The starting design was a 65-residue minibinder that laid two helices against a largely helical face of its target, the YfcL protein of Aliiglaciecola. Every binding outcome described here was a prediction drawn from modeled complexes, and neither structures nor affinities were measured.

Target sequence: MSQQPLEHFIQQAETQLDQVVDSGTDDELFIASYLHGHFSLIASQALNSEKADVATLDALLTNNLNDAFAQNELEPEDQKKVMTLWQSLLDA

Starting binder sequence: SVAEKWERVIEEAIKKSKPRRQILLPLIKGFINKKFNSLGEEKEKLKEELQDLMEKIEEVLAKDN

Computed backbone of the complex, before any changes:
Amino acid sequence: MSQQPLEHFIQQAETQLDQVVDSGTDDELFIASYLHGHFSLIASQALNSEKADVATLDALLTNNLNDAFAQNELEPEDQKKVMTLWQSLLDA
Amino acid sequence: SVAEKWERVIEEAIKKSKPRRQILLPLIKGFINKKFNSLGEEKEKLKEELQDLMEKIEEVLAKDN
């Protein structure tokens, strides 16, 4: 029922991430690729959730990213860049 | 090109950022998988270039250990 808006958001976010790959700086490519990897996993999970909406996707992805950040996969500066990019996708 | 961007990203990560070096391989693998689900001939060339870069990364990471 609410899954169609989520599917639309996911497709839009995928398109925007692809555009960063094509037109972004080297640093933006790295950040977008990092976010996209986590996003792909969590988007599939959100589509299978009981309440498949964008708010659920945001919560799941934010938790997943915070767990990854706690493992020191990224420098703090990169962590901020990832979250900034994610927020820009949400605001689009 | 995208392959040239990745080459520069790899070079900078090797010089500058230990955490970035550690995740380069899974990151590039994920990028290849996403980009090549609907492949054309031009995309196959990019895939080969990125796989070559991944081999070079594996060599660098092996020396880090």

On the binder's first helix, Trp6 and Val9 covered target Leu29, Phe30 and Ser33, Lys5 hydrogen-bonded to the target backbone, and Arg8 paired with target Asp26. On the second, Ile23 and Leu27 lay against target Phe30 and Tyr34, Phe31 met target Val21, and Arg20 and Lys35 formed salt bridges. Each round mutated the baseline, the best binder up to that point.

In the first round, p.Pro19Tyr and p.Phe31Met were evaluated for their effect on binding, and the prediction was unfavorable. On the binder's second helix, Pro19 had rested against target Leu74 and Glu75, and Phe31 against Val21. The variant could not be placed reliably, so the effect of exchanging either ring remained unclear.

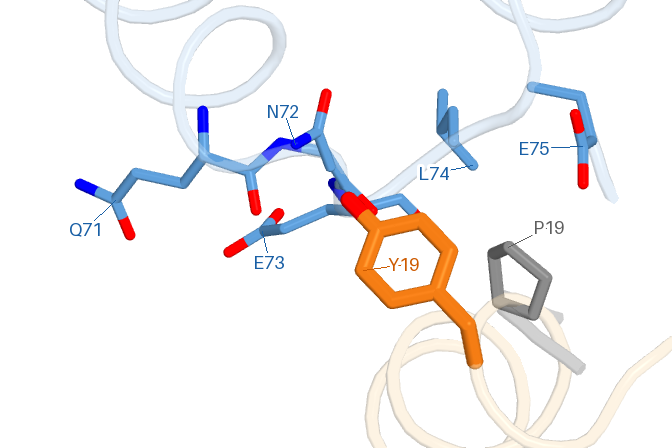
The p.Pro19Tyr site near target Glu73, Leu74 and Glu75, overlaid on the baseline pose, with the old side chain gray, the new one orange and target residues blue. Only one of the repeated predictions is pictured each time, with dashes for its possible hydrogen bonds; a bond that most other predictions lack is treated as absent in the text.

Our calculations indicated that the next set, p.Trp6Phe, p.Arg20Phe and p.Lys35Met, strongly disfavored complex formation. No dependable pose emerged. Binder Arg20 had paired with target Asp27 and Asp78, and Lys35 with Asp18. Leaving those carboxylates without partners was a plausible cost, though it could not be separated from the smaller ring at position 6.

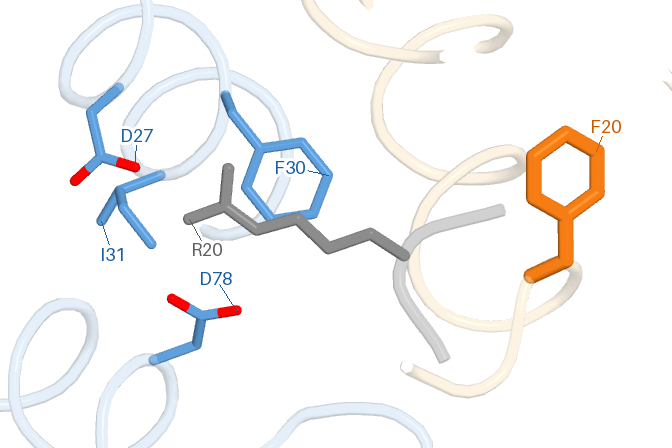
The p.Arg20Phe site near target Asp27, Phe30 and Asp78, overlaid on the baseline pose.

Under p.Glu12Arg, p.Leu27Asn and p.Phe31Tyr, in round three, predicted affinity moved sharply upward. Glu12, on the binder's first helix, had lacked a lasting partner. Arg12 paired with target Asp27 and Asp78 and lay against Phe30, taking over from Arg20 as the pose shifted. Tyr31 hydrogen-bonded to the backbone of target Leu17 and nestled among Leu17, Val21, Leu29, Ala32, Ser33 and His36, while Asn27 only grazed the surface that leucine had covered. A positive charge beside an acidic patch and a better-seated ring both made chemical sense, but neither was tested alone. This variant became the baseline.

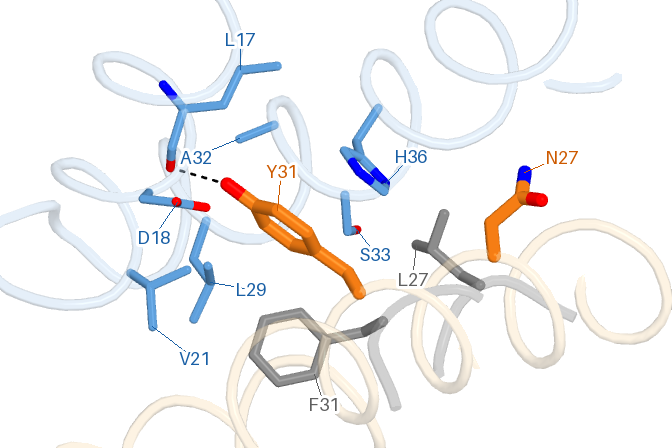
The p.Phe31Tyr and p.Leu27Asn mutations, with target Leu17, Val21, Leu29, Ser33 and His36.

When p.Ile23Thr, p.Leu24Asn and p.Tyr31Phe were introduced in round four, modeled binding declined. Binder Phe31 kept the tyrosine's neighbors but lacked the hydroxyl to bond with target Leu17, and Thr23 lost the isoleucine's contact with target Glu73. Asn24 stayed against target Phe30 and Tyr34 and added hydrogen bonds to their backbone, which apparently did not offset the losses. The baseline stood.

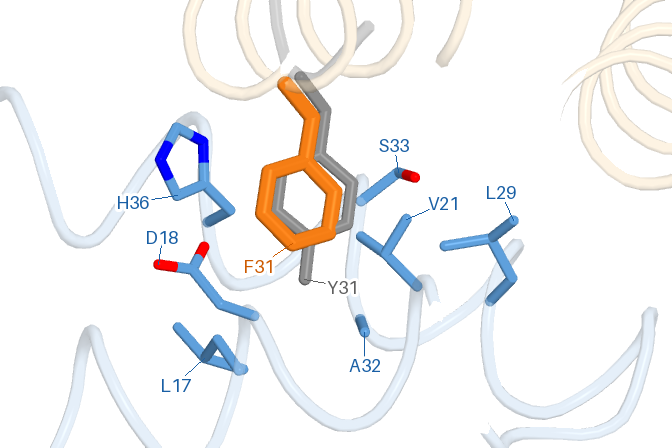
The p.Tyr31Phe mutation, with target Leu17, Val21 and His36.

The binder was changed by p.Ile28Asn and p.Lys35Leu in round five, and severe impairment was predicted. Binder Ile28 had only brushed target Ser33, whereas Lys35 had lain against Val21 and paired with Asp22. Leucine could not supply that charge, and asparagine may have unsettled the second helix, but without a credible pose both explanations were conjecture.

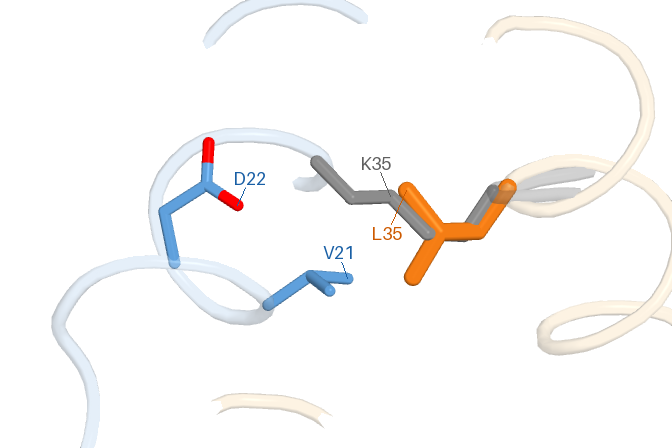
The p.Lys35Leu site near target Val21 and Asp22, overlaid on the baseline pose.

Grafting p.Val2Phe, p.Arg12Lys and p.Ala13Glu onto the baseline in round six greatly loosened its predicted grip. The complex could not be modeled with confidence. Lysine kept the charge of binder Arg12 but lacked its flat guanidinium group, which can span carboxylates and lie against aromatic rings. Binder Val2 and Ala13 had skimmed target Val21 and Phe30, respectively, so added bulk or charge there might also have interfered.

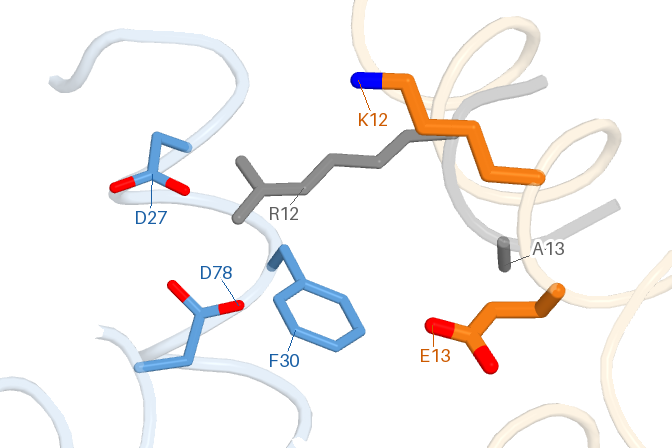
The p.Arg12Lys and p.Ala13Glu mutations, with target Asp27, Phe30 and Asp78.

In round seven, p.Pro26Phe was evaluated alone, and the computed call was unfavorable. Neither residue kept up any contact with the target from this position in the second helix, although binder Arg20 lost touch with target Glu75. The contacts offered no direct explanation; the proline may have helped shape the helix.

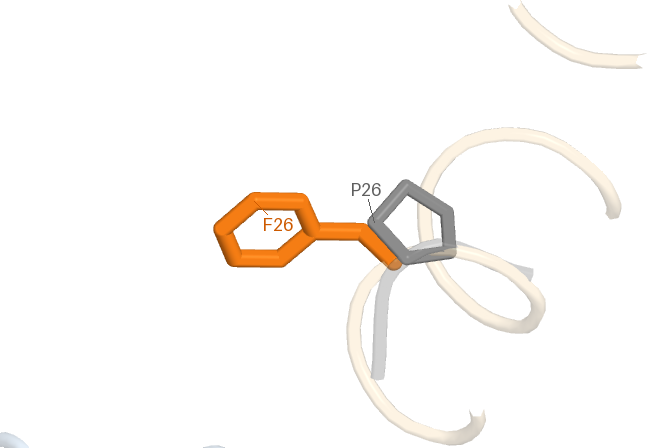
The p.Pro26Phe mutation, with no target residue close enough to be drawn.

Calculations in round eight indicated that p.Arg12Gly, p.Ile28Lys and p.Tyr31Glu heavily disfavored complex formation. Glycine removed the binder side chain that paired with target Asp27 and Asp78, glutamate brought a charge to the largely nonpolar pocket around Tyr31, and lysine added another near target Ser33. Any of these could have contributed, and the binder's position was left uncertain.

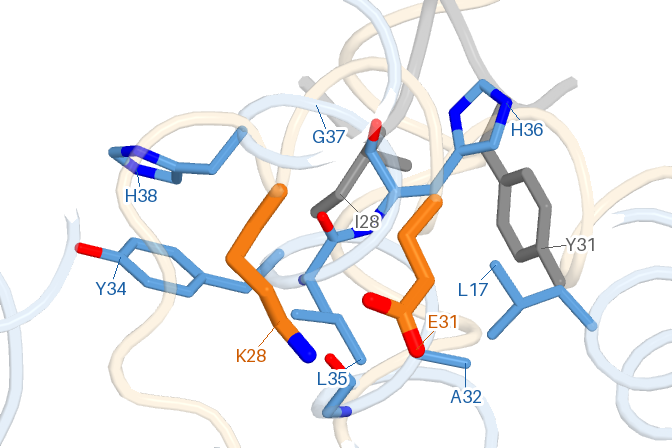
The p.Tyr31Glu and p.Ile28Lys sites near target Leu17, Ala32, Tyr34 and His36, overlaid on the baseline pose.

Under p.Ile23Met and p.Asn27Asp, in round nine, computed affinity moved downward. Binder Met23 retained the contact with target Glu73, and Asp27 skirted target Ser33, Tyr34, Gly37 and His38 as asparagine had. Binder Arg20 lost its contact with target Glu75. Extra negative charge may have suited this acidic target poorly, but the nearly unchanged contacts explained little.

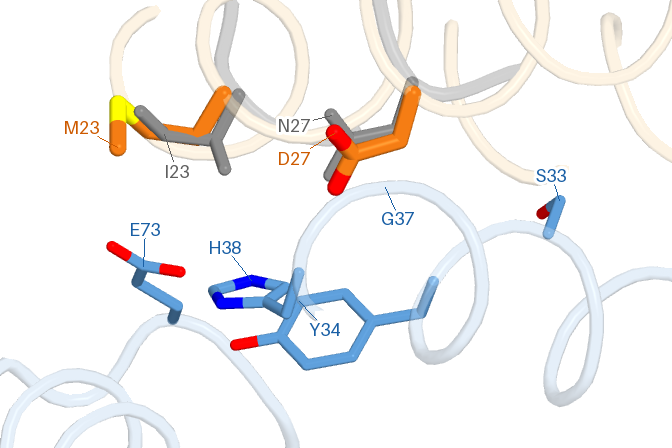
The p.Asn27Asp and p.Ile23Met mutations, with target Ser33, Tyr34, His38 and Glu73.

When p.Arg12Glu, p.Leu24Asn and p.Tyr31Leu entered the baseline in round ten, predicted binding fell steeply. No trustworthy arrangement was found. Glutamate at binder position 12 would be expected to repel target Asp27 and Asp78. The other mutations removed the leucine beside target Phe30 and Tyr34 and the ring and hydroxyl at position 31, so no single cause could be assigned.

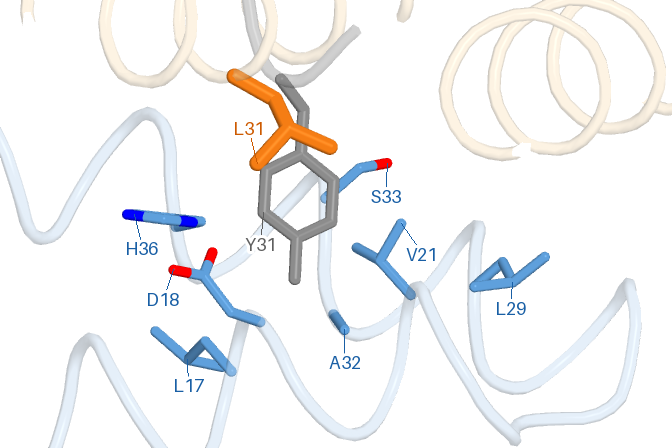
The p.Tyr31Leu mutation, with target Leu17, Val21, Leu29 and His36.

Round eleven changed the binder by p.Lys5Met and p.Tyr31Phe, and what followed in the model was marked impairment. Binder Lys5 had donated hydrogen bonds to the backbone of target Val21 and Gly24, and Tyr31 to that of Leu17. Neither replacement side chain could do so, which perhaps explained why the pose became doubtful.

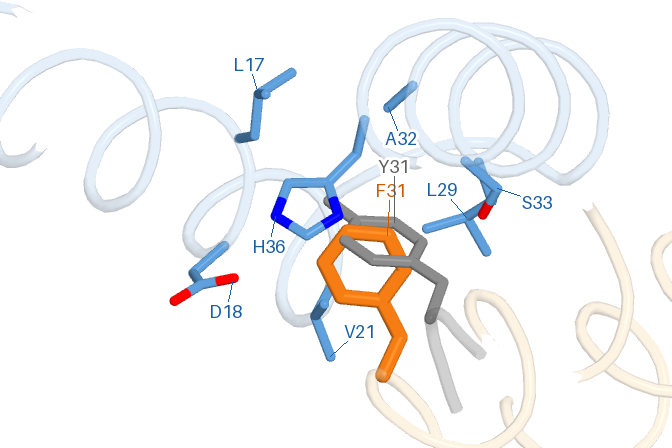
The p.Tyr31Phe mutation, with target Leu17, Ala32 and His36.

Grafting p.Val9Met alone onto the baseline in round twelve considerably weakened its modeled hold. Val9, on the binder's first helix, had fitted against target Asp26, Leu29 and Phe30. Methionine was also nonpolar, yet gave no convincing pose, suggesting that this site had room for a compact side chain but not a long one.

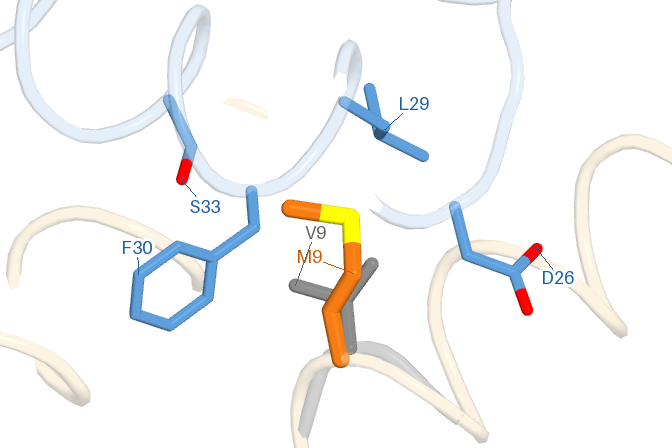
The p.Val9Met site near target Asp26, Leu29, Phe30 and Ser33, overlaid on the baseline pose.

In round thirteen, p.Trp6Phe was evaluated by itself, and the prediction was favorable. Binder Phe6 kept the tryptophan's contacts with target Val21 and Leu29 and gave up the one with Ser33. The smaller ring probably fitted this nonpolar patch more comfortably. Its earlier appearance in round two, with other mutations and on another background, had been a poor guide to its own effect. The mutation joined the baseline.

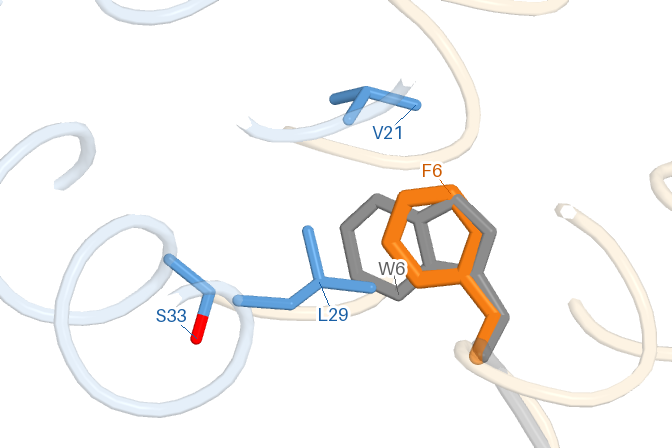
The p.Trp6Phe mutation, with target Val21, Leu29 and Ser33.

Our calculations for round fourteen indicated that p.Phe6Ser and p.Lys34Asn strongly disfavored association. The variant had no well-defined placement. Serine was presumably too small and polar to cover target Val21 and Leu29. Asparagine lacked the reach and charge with which binder Lys34 had lain along target His36 and paired with Glu14 and Asp18.

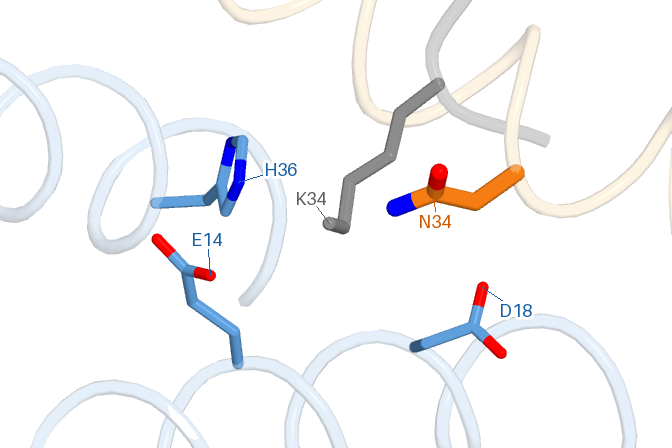
The p.Lys34Asn mutation, with target Glu14, Asp18 and His36.

Under p.Arg12Met and p.Asn27Ser, in round fifteen, predicted affinity dropped substantially. Binder Met12 still lay against target Phe30 and also met Asp26, but the salt bridges to Asp27 and Asp78 disappeared. Binder Ser27 remained as peripheral as the asparagine. This suggested that nonpolar contact at position 12 could not replace arginine's charge pairing, although the serine's share was not isolated.

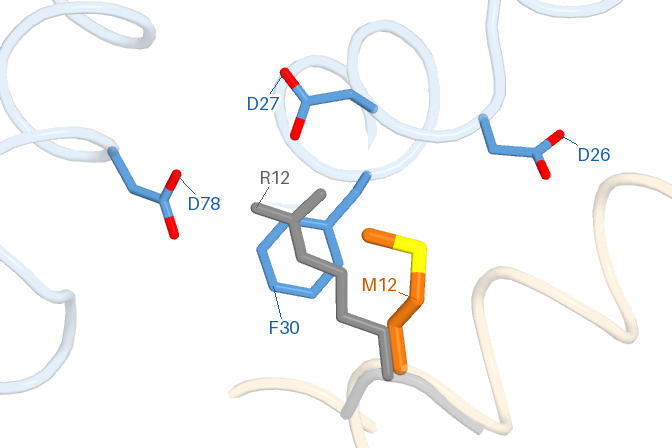
The p.Arg12Met mutation, with target Asp26, Asp27, Phe30 and Asp78.

When p.Val2Ala and p.Arg8Tyr were introduced in round sixteen, computed binding declined sharply. Binder Tyr8 stayed against target Asp26 without the arginine's salt bridge, and Ala2 lost the valine's faint contact with target Val21 and Asp22. Binder Val9, Arg20 and Tyr31 also shed interactions. The missing charge pair may have loosened the interface more widely.

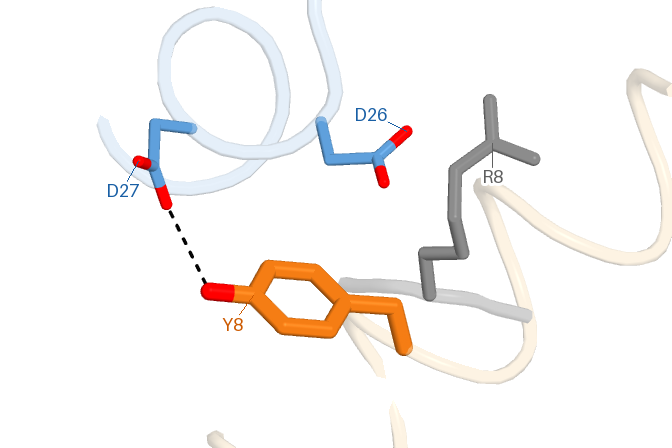
The p.Arg8Tyr mutation, with target Asp26 and Asp27.

The binder was changed by p.Ser17Asp and p.Arg20Ala in round seventeen, and enhancement was predicted. Position 17, in the binder's loop, had no persistent target partner before or after. Arg20 had hydrogen-bonded to target Asn72, lain along Glu73 and Leu74 and paired with Glu75, whereas alanine merely brushed Tyr34 and Glu73. Binder Lys5 gained contact with target Asp26 and Leu29, and Lys16 with Phe30, while Ile23 left Glu73 and hydrogen bonds from Lys5 and Tyr31 to the Asp22 and Leu17 backbones were lost. The contacts did not readily explain the gain. With Arg12 serving the acidic patch, a shorter residue at position 20 perhaps let the helices settle better. Both mutations were kept.

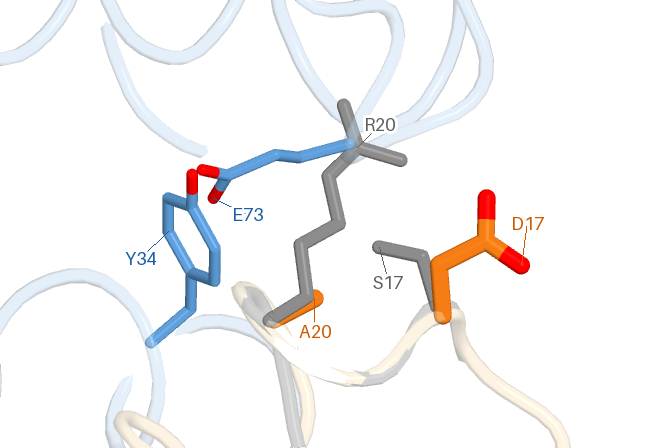
The p.Arg20Ala and p.Ser17Asp mutations, with target Tyr34 and Glu73 and the earlier binder overlaid on the new pose.

This variant was the best overall, with a confidently modeled interface and far better predicted binding than the start. It carried p.Trp6Phe, p.Glu12Arg, p.Ser17Asp, p.Arg20Ala, p.Leu27Asn and p.Phe31Tyr.

Final binder sequence: SVAEKFERVIERAIKKDKPARQILLPNIKGYINKKFNSLGEEKEKLKEELQDLMEKIEEVLAKDN

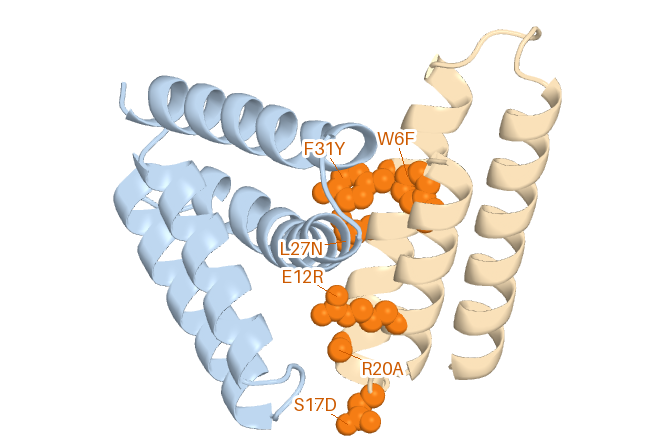
The whole final complex, with the target pale blue, the binder pale orange and side chains that differ from the start as orange spheres.

The predictions favored a binder that covered the target's Val21, Leu29 and Phe30 with well-sized nonpolar groups: phenylalanine at position 6, compact valine at 9 and leucine at 24. They favored tyrosine at 31, whose ring filled the neighboring pocket and which finally hydrogen-bonded to target His36. Around this core they favored basic residues, with binder Arg12 meeting target Asp27 and Asp78, Arg8 meeting Asp26, Lys34 and Lys35 meeting Asp18 and Asp22, and Lys5 bonding to the backbone. Alanine sufficed at position 20 in the final background.

The changes to avoid, on these predictions, were lengthening Val9, replacing Pro26 with phenylalanine and, less certainly because they came in combinations, replacing Arg12 or Tyr31, making position 6 small and polar, or neutralizing the other basic contacts.